User: One tryptophan on this target, sitting directly after an arginine, stands out at the binding site. The target is a DNA processing protein from Bacillota, perhaps only one domain of it. The binder is a 72-residue minibinder that meets it with two helices.
Target sequence: MFIAIVGSRACSSSEAKAAFALAYNLARQGHVVVSGLARGIDTAALSGVATAKAVGLAVLPTSLGEGMYPLANAPLARTLQGYGGVVMMPYITPSEALWRFKLRLIERNFLMARWCDTCIVVSDHYNISGGTAWMVKFCHTLDKTVLRLDSDYSLHLDVPHIHRKITWEPELVALKEHIRRTKA
Starting binder: KERRKELKKEMKKAKKRLLKLFKKWKEERESSDGEESKKRRKKLMKEKMKLLMKEHKKAMEELYEELEEEFN

Co-folded model of the target and the binder:
Amino acid sequence: MFIAIVGSRACSSSEAKAAFALAYNLARQGHVVVSGLARGIDTAALSGVATAKAVGLAVLPTSLGEGMYPLANAPLARTLQGYGGVVMMPYITPSEALWRFKLRLIERNFLMARWCDTCIVVSDHYNISGGTAWMVKFCHTLDKTVLRLDSDYSLHLDVPHIHRKITWEPELVALKEHIRRTKA
Amino acid sequence: KERRKELKKEMKKAKKRLLKLFKKWKEERESSDGEESKKRRKKLMKEKMKLLMKEHKKAMEELYEELEEEFN
């Protein structure tokens, strides 16, 4: 199966340990862990995959010319590639503005949601915010299973739906205008 | 609704193909270690990337269709 593991960039040490252990066990069972290679939960999860010497799929918000993001994860990315995993940089041109980069973070999450069979949010918090909220919203839209794992290794099925709000209100306005212009 | 069923079916095929490419890459590394094996693994990696980029293009089209519906 393809299993996405997502969560906060500012996770606790306990949450990171849980993400690592989850990813390690799933990878040893032959599942492909999907992540964004961001700091926090993403790093912990893909470190578990690398420790299992297994394949992972990392989806980055950058072009090939922009390279690894964050740069600190370049060694981890190289290790994953060495075990046959993929570090995908799907964009041709660099982001020229912050809102375009943030849009690419949203686009990257949709690609991950499309590829995964199951999404596991590693969080001690019931309410999901930030980029992780976009991932949860997309997974529900695409009828994917969404679970939450807390740092006690308890699995929760009641992950809240994200109905009305996206992470950045000004970026939402810019996104609407972008869609209108490309349609005209 | 019928469009989503078709897209799910196409995505299931893409997942199976990618898993097959991962398995072939691993088998190639385990069975031999030399210049030809390295060349074959590079070719397999290119196939993985080609598949992923094709699906990225489809995913972006799908994303913006969903967002257009939500905003209207």
What does that tryptophan meet, and how is a change judged?

Advisor: It is Trp115 of the target. In the modelled complex, the binder's Met11, Lys15 and Leu18 on helix 1 and Leu52 and Glu55 on helix 2 all touch it. Around it the target offers a greasy surface (Phe2, Val86, Met88, Phe110, Leu111) edged with charge (Arg114, Asp117, Lys137). Nothing here is measured in a lab: the structures are computed, and each effect is called from how a structure prediction model scores the interface.

User: Trial 1 puts A59I, L63E, E68Q and F71W into helix 2 of the starting binder, which is the working design for now. How would they change the binder's engagement with the target?

Advisor: They are predicted to weaken it, by a wide margin, so the working design stays as it is. There, Ala59 touches Phe110 and Arg114, Leu63 sits against Glu107, Phe110 and Phe138, Glu68 has a salt bridge with Lys183, and Phe71 covers Leu172, Lys176 and Ile179. With the mutations, the model settles on no placement it trusts, so the new contacts can't be read. L63E may contribute, since it brings a negative charge close to Glu107, but the four aren't separated.

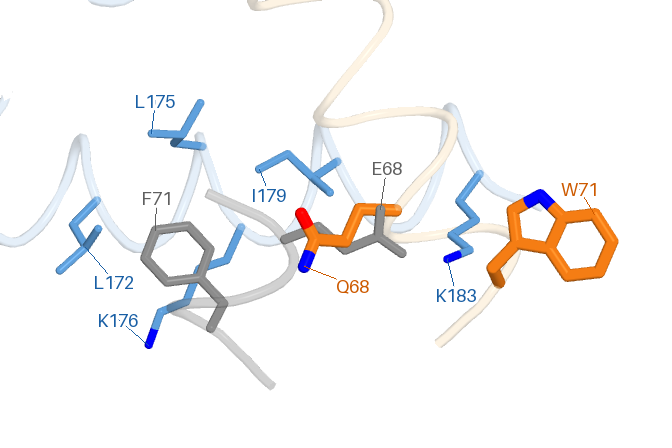
F71W and E68Q laid onto the earlier design's pose, with the old side chains in gray, the new ones in orange and target residues Leu172, Leu175, Lys176, Ile179 and Lys183 in blue. Dashes in these pictures mark polar contacts in a single prediction; some don't hold up in repeat predictions, and the text doesn't count them.

User: Trial 2 takes the same working design and adds A14M on helix 1 with K48Y, K58W and E62L on helix 2. In what direction, if any, would that move binding?

Advisor: Downward, and far, according to the prediction; the working design is kept. In it, the side chain of Lys48 hydrogen-bonds to the backbone of Gly84 and rests on Val86, while Glu62 touches Phe110 and pairs with Arg114. Ala14 and Lys58 only graze Trp115 and Arg114. The variant gives no reliable pose. Bulk is one possible reason, as Met14 and Trp58 are larger than the residues they replace, but no mutation is tested alone.

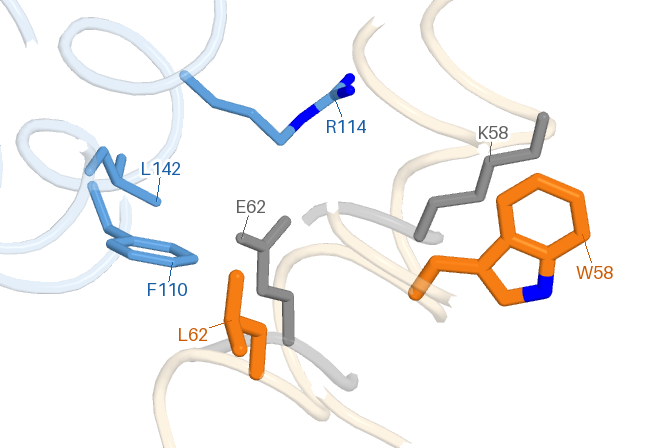
E62L and K58W beside target residues Phe110, Arg114 and Leu142.

User: Trial 3 has K15L and F22M on helix 1, plus L52Y and E62W on helix 2. If I introduce these, does binding go down?

Advisor: Yes, it is predicted to drop sharply, and the working design doesn't change. Lys15 has several roles there: it lies on Phe2 and Trp115, its side chain hydrogen-bonds to the backbone of Trp115 and Cys116, and it forms a salt bridge with Asp117, despite Lys144 nearby. Phe22 fills in against Val32, Val55 and Val86, and Leu52 against Leu57, Val86, Met88 and Trp115. The mutated complex can't be placed with confidence. A likely factor is that Leu15 can't pair with Asp117, though three other changes come with it.

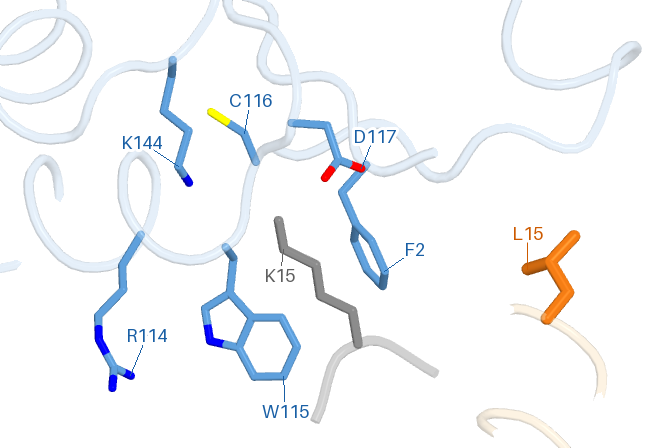
K15L laid onto the earlier design's pose, near target residues Phe2, Arg114, Trp115, Cys116, Asp117 and Lys144.

User: Trial 4 combines R3Y, M11V and R29K on helix 1 with H56F on helix 2. Does this make the association less stable?

Advisor: No, the association is predicted to become more stable, a plain gain, and this variant becomes the working design. Phe56 keeps all of His56's neighbours: Met88, Pro90, Tyr91 and Leu111. Val11 still touches Arg114 and Trp115, and residue 3 has no steady contact either way. The side chain of Lys29 now hydrogen-bonds to the backbone of Gly82, which Arg29 only brushed. Phenylalanine may suit that greasy pocket better than the more polar histidine, but the gain belongs to the set.

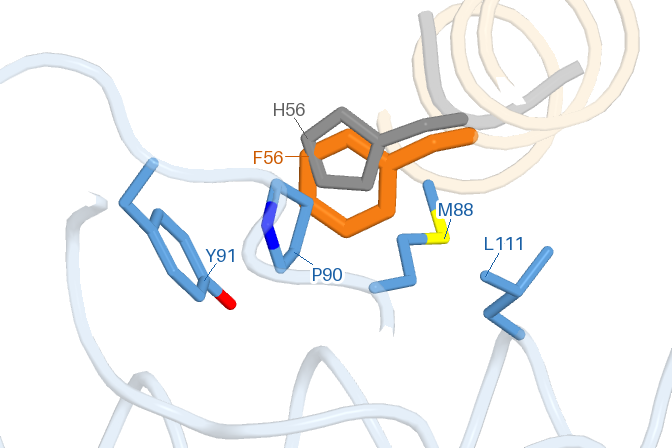
H56F against target residues Met88, Pro90, Tyr91 and Leu111.

User: Trial 5 works on helix 2 of this new working design, with E55K and K58Q. After that, how well does the binder bind?

Advisor: Probably much less well than before, so the pair is dropped. Glu55 holds Arg114 twice in the working design, through a backbone hydrogen bond and a side-chain salt bridge, and also rests on Trp115. Lys58 merely skims Arg114. No dependable pose comes out for the variant. The likeliest reason is charge: Lys55 would set a positive group against Arg114. K58Q can't be ruled out as a contributor.

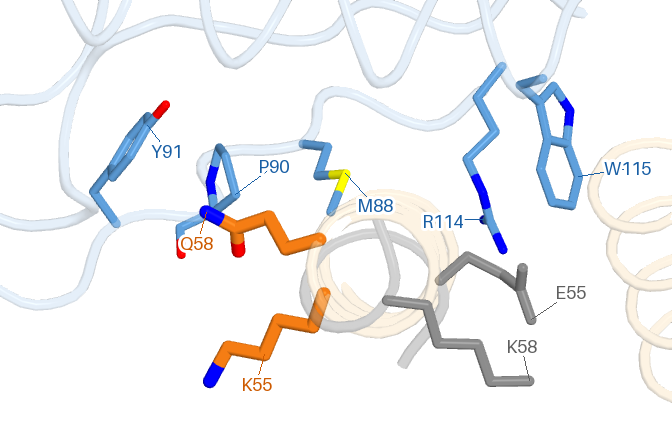
E55K and K58Q laid onto the earlier design's pose, near target residues Met88, Pro90, Tyr91, Arg114 and Trp115.

User: Trial 6 has L18F on helix 1 and K48S, A59F and F71L on helix 2. Would this variant bind more weakly than the working design, or more strongly?

Advisor: Probably neither; the two are predicted to be roughly equal, and the working design stays. Phe18 keeps Phe2 and Trp115 and adds Val86. Phe59 keeps Phe110 and Leu111 and adds Arg114 and Trp115. Against that, Ser48 loses the hydrogen bond to Gly84, Leu71 keeps Lys176 but loses Trp168 and Ile179, and Lys8 loses its salt bridge with Asp143. The added greasy contact may offset those losses.

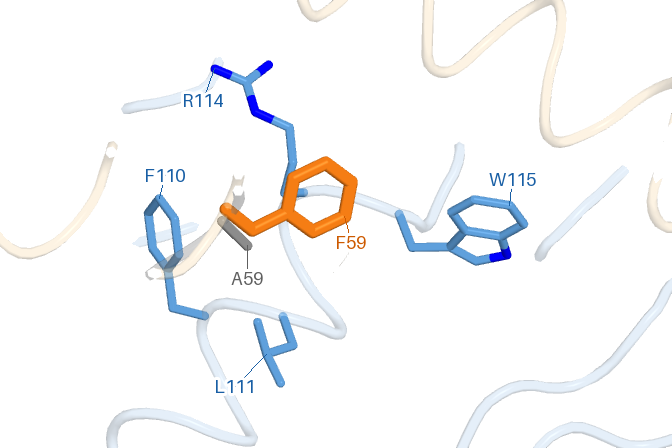
A59F beside target residues Phe110, Leu111, Arg114 and Trp115.

User: Trial 7 changes two neighbours on helix 1, L18T and L19F. How would that change engagement?

Advisor: It is predicted to weaken engagement, plainly though not drastically, so the working design holds. The contacts don't account for this well: Thr18 still touches Phe2 and Trp115, and Phe19 keeps Phe2 and gains Val32. One possibility is that threonine, smaller and more polar than leucine, covers those two aromatic residues less well.

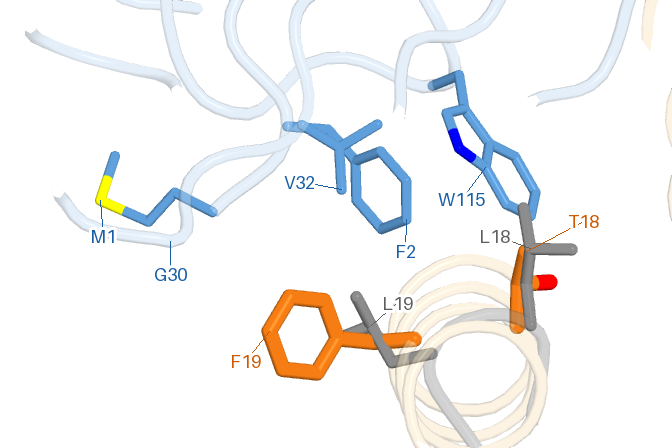
L19F and L18T near target residues Met1, Phe2, Gly30, Val32 and Trp115.

User: Trial 8 brings L18Y on helix 1 together with M49V, E62Y and L67R on helix 2. Which way does binding move, if at all?

Advisor: Downward by a large step, in the model's estimate, and the working design is retained. There, Leu18 meets Phe2 and Trp115, Met49 meets Val86 and Met88, Glu62 pairs with Arg114, and Leu67 lies on Trp134. The new pose is too uncertain to read. L67R, which puts a charge where a greasy side chain sat, is one candidate, but nothing singles it out.

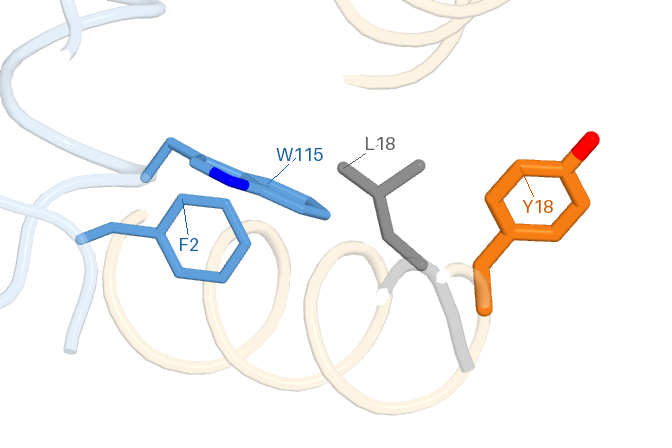
L18Y laid onto the earlier design's pose, near target residues Phe2 and Trp115.

User: Trial 9 makes L52W and E62I, both on helix 2. Does binding go down?

Advisor: No, it is predicted to hold steady, which leaves the working design in place. Trp52 keeps Leu57, Val86, Met88 and Trp115 and reaches Val34, Ala58, Val59 and Leu111 as well. Ile62 still touches Phe110 and Arg114 but has no salt bridge, and Phe22 shifts off Phe2 and Val86 onto Leu57. The larger greasy contact may be paid for by the lost charge pair.

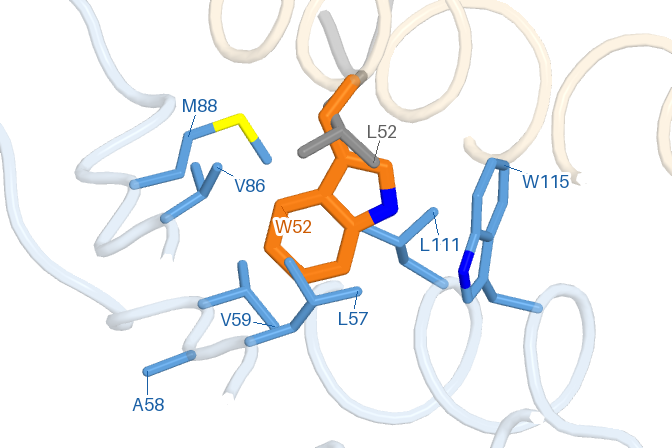
L52W among target residues Leu57, Ala58, Val59, Val86, Met88, Leu111 and Trp115.

User: Trial 10 introduces A59D and Y64R on helix 2. Does the association become less stable?

Advisor: Yes, much less stable by prediction, so neither mutation is carried forward. Ala59 sits against Phe110 and Leu111 in the working design, while Tyr64 hydrogen-bonds with Glu107 and also touches Ile179. The variant has no trustworthy pose. Asp59 would place a charge against two greasy residues, a plausible cause, though Y64R changes at the same time.

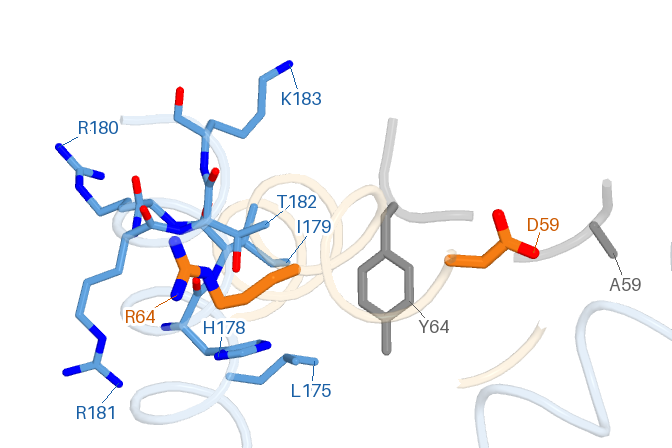
A59D and Y64R laid onto the earlier design's pose, near target residues Leu175, His178, Ile179, Arg180, Arg181, Thr182 and Lys183.

User: Trial 11 pairs K26L on helix 1 with F56L on helix 2. How well does the binder bind then?

Advisor: Probably far less well than before, and the working design remains. Lys26 has no steady partner on the target, whereas Phe56 covers Met88, Pro90, Tyr91 and Leu111. The model can't place the variant reliably. Leucine is smaller than phenylalanine and not aromatic, so it may fill that pocket poorly, but K26L isn't excluded.

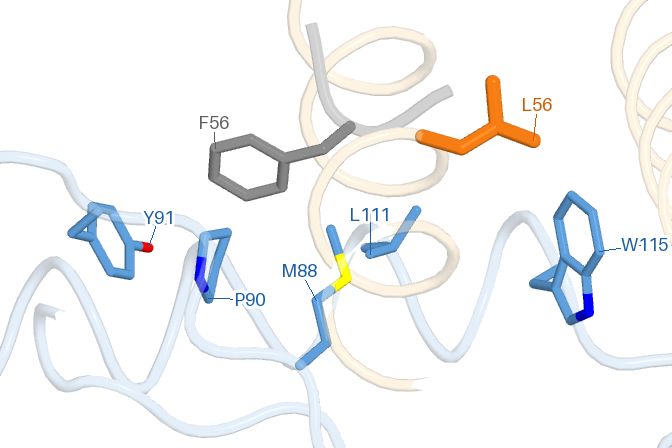
F56L laid onto the earlier design's pose, near target residues Met88, Pro90, Tyr91, Leu111 and Trp115.

User: Trial 12 has K58L and E62Q, one helical turn apart on helix 2. Is this variant weaker or stronger than the working design?

Advisor: Stronger, most likely, by a plain margin, and it becomes the new working design. Gln62 stays on Phe110 and exchanges the salt bridge with Arg114 for a hydrogen bond to it. Leu58 skims Arg114 just as Lys58 did. Elsewhere, the side chain of Lys8 gains a hydrogen bond to the backbone of Leu142, and Ala59 loses Phe110. Removing the positive charge of Lys58 near Arg114 may help, but the pair isn't split.

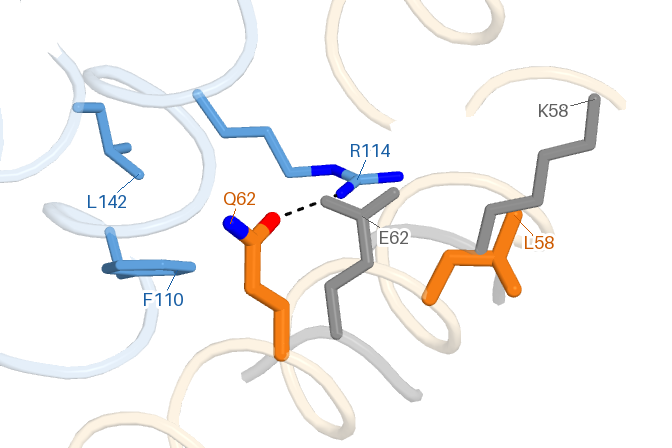
E62Q and K58L near target residues Phe110, Arg114 and Leu142.

User: Trial 13 starts from that design, with L18Q on helix 1 and L52K, E70A and F71L on helix 2. How does engagement change?

Advisor: It is predicted to weaken greatly, so the working design stands. In it, Leu52 is surrounded by Leu57, Val86, Met88 and Trp115, Leu18 touches Phe2 and Trp115, Glu70 has a salt bridge with Lys137, and Phe71 lies on Trp168 and Lys176. No firm pose emerges for the variant. Lys52 would push a charge into a greasy pocket, a likely contributor among four.

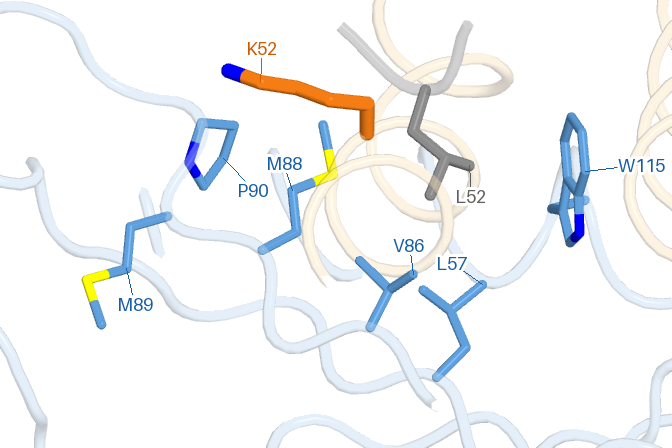
L52K laid onto the earlier design's pose, near target residues Leu57, Val86, Met88, Met89, Pro90 and Trp115.

User: Trial 14 makes L18V on helix 1 and M45L, A59V and M60S on helix 2. In what direction does binding go?

Advisor: Downward, with a large predicted loss; the working design is unchanged. Leu18 touches Phe2 and Trp115 there, Met45 touches Gly84, Ala59 touches Leu111, and Met60 touches Glu107. The model offers no usable pose for the mutant. Val18 and Ser60 are smaller and may leave gaps, yet these contacts don't really explain so large a fall.

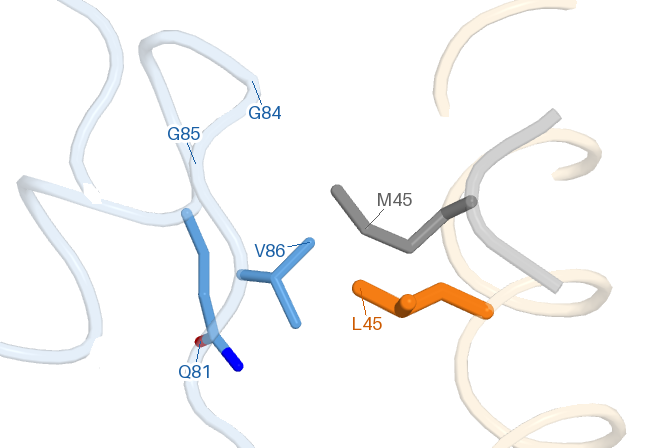
M45L laid onto the earlier design's pose, near target residues Gln81, Gly84, Gly85 and Val86.

User: Trial 15 has F22M and K26R, both on helix 1. Does binding drop?

Advisor: No, the prediction is that it holds steady, and the working design stays. Met22 keeps Val32 and Val55 but loses Phe2 and Val86. Arg26, where lysine had no steady contact, now hydrogen-bonds through its side chain to the backbone of Lys53 and Tyr83 and touches Val55. The new contacts may balance the lost ones.

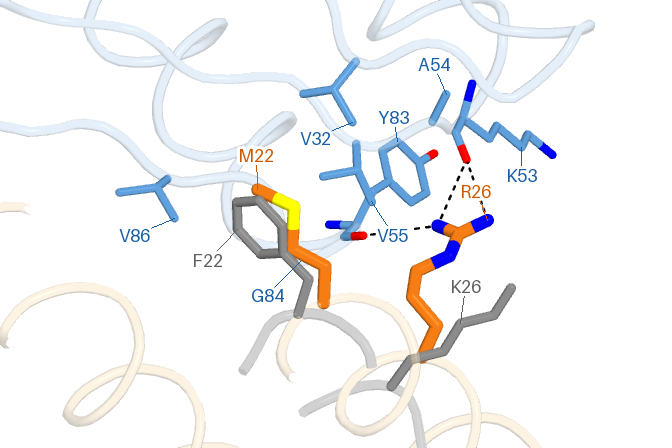
F22M and K26R near target residues Val32, Lys53, Ala54, Val55, Tyr83, Gly84 and Val86.

User: Trial 16 changes L18M and L19R on helix 1, and F56L and M60I on helix 2. Is the association less stable?

Advisor: Yes, much less stable, the model predicts, and the working design is kept. Met18 holds Trp115 but loses Phe2, which Arg19 only grazes. Leu56 keeps Pro90 and Tyr91 but gives up Met88 and Leu111. Ile60 still touches Glu107, though Tyr64 no longer rests on it. The shared loss of greasy contact is a reasonable explanation, with no way to apportion it.

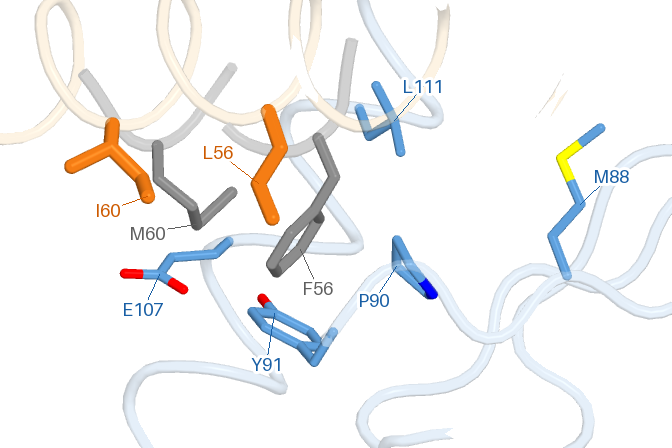
F56L and M60I near target residues Met88, Pro90, Tyr91, Glu107 and Leu111.

User: Trial 17 has E10Q and K26R on helix 1. How well does this one bind?

Advisor: Probably about as well as before, so the working design isn't replaced. Neither position has a steady target contact before or after; Arg26 doesn't repeat the hydrogen bonds modelled in trial 15. Arg4 loses its side-chain hydrogen bond to the backbone of Thr141, and Lys15 again lies near Lys144. Changes away from the contact surface would be expected to matter little.

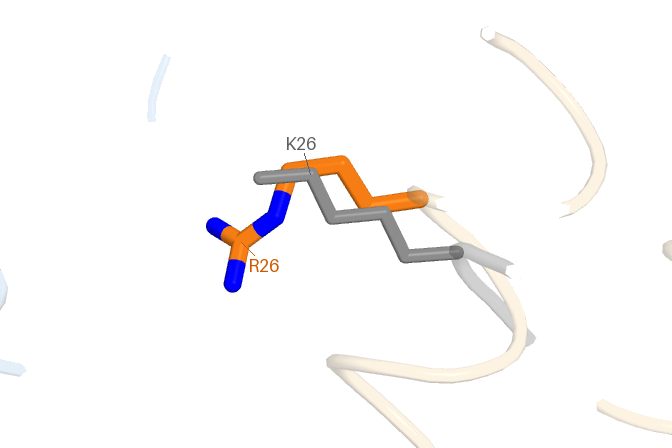
K26R, with no target residue close enough to be drawn.

User: Which design is the best overall?

Advisor: The variant from trial 12, predicted to be better than the start. It carries R3Y, M11V, R29K, H56F, K58L and E62Q.
Best design: KEYRKELKKEVKKAKKRLLKLFKKWKEEKESSDGEESKKRRKKLMKEKMKLLMKEFKLAMEQLYEELEEEFN

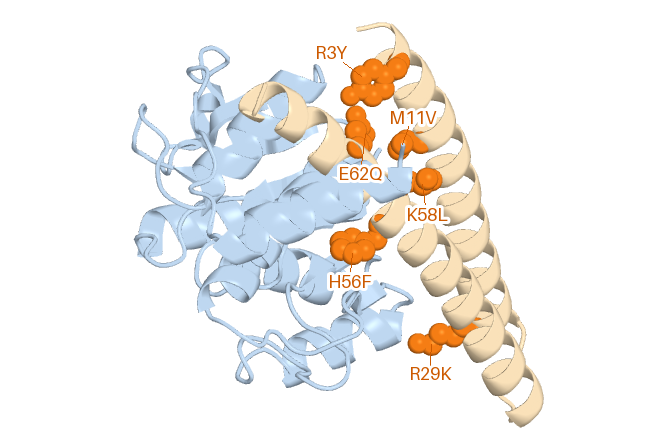
The whole final complex, with the target in pale blue, the binder in pale orange and the side chains that differ from the start as orange spheres.

User: So what does this target want from a binder?

Advisor: The predictions favor a greasy core with charges matched at its edge. For the core, keep leucine at 18 and 52, facing Phe2, Trp115, Val86 and Met88. Phe18 and Trp52 look tolerable, while polar or charged replacements appear only in variants that scored worse. At 56, phenylalanine suits Met88, Pro90, Tyr91 and Leu111; leucine there sits in two sets that fell far. Position 22 accepts phenylalanine, and methionine in one of two sets.

At the edge, keep Lys15 for Asp117 and Glu55 for Arg114. Position 62 need not be charged: glutamine is in the best design and isoleucine held steady, but leucine, tryptophan and tyrosine came in sets that failed. Keep Leu63 and Tyr64 near Glu107, and be wary of aspartate at 59, where alanine works and phenylalanine is tolerated.

Above all, avoid placing charge in the greasy pocket or a positive group against Arg114. Most mutations were tried in groups, so these are leanings, not proofs, and whether any of these designs really binds is unknown.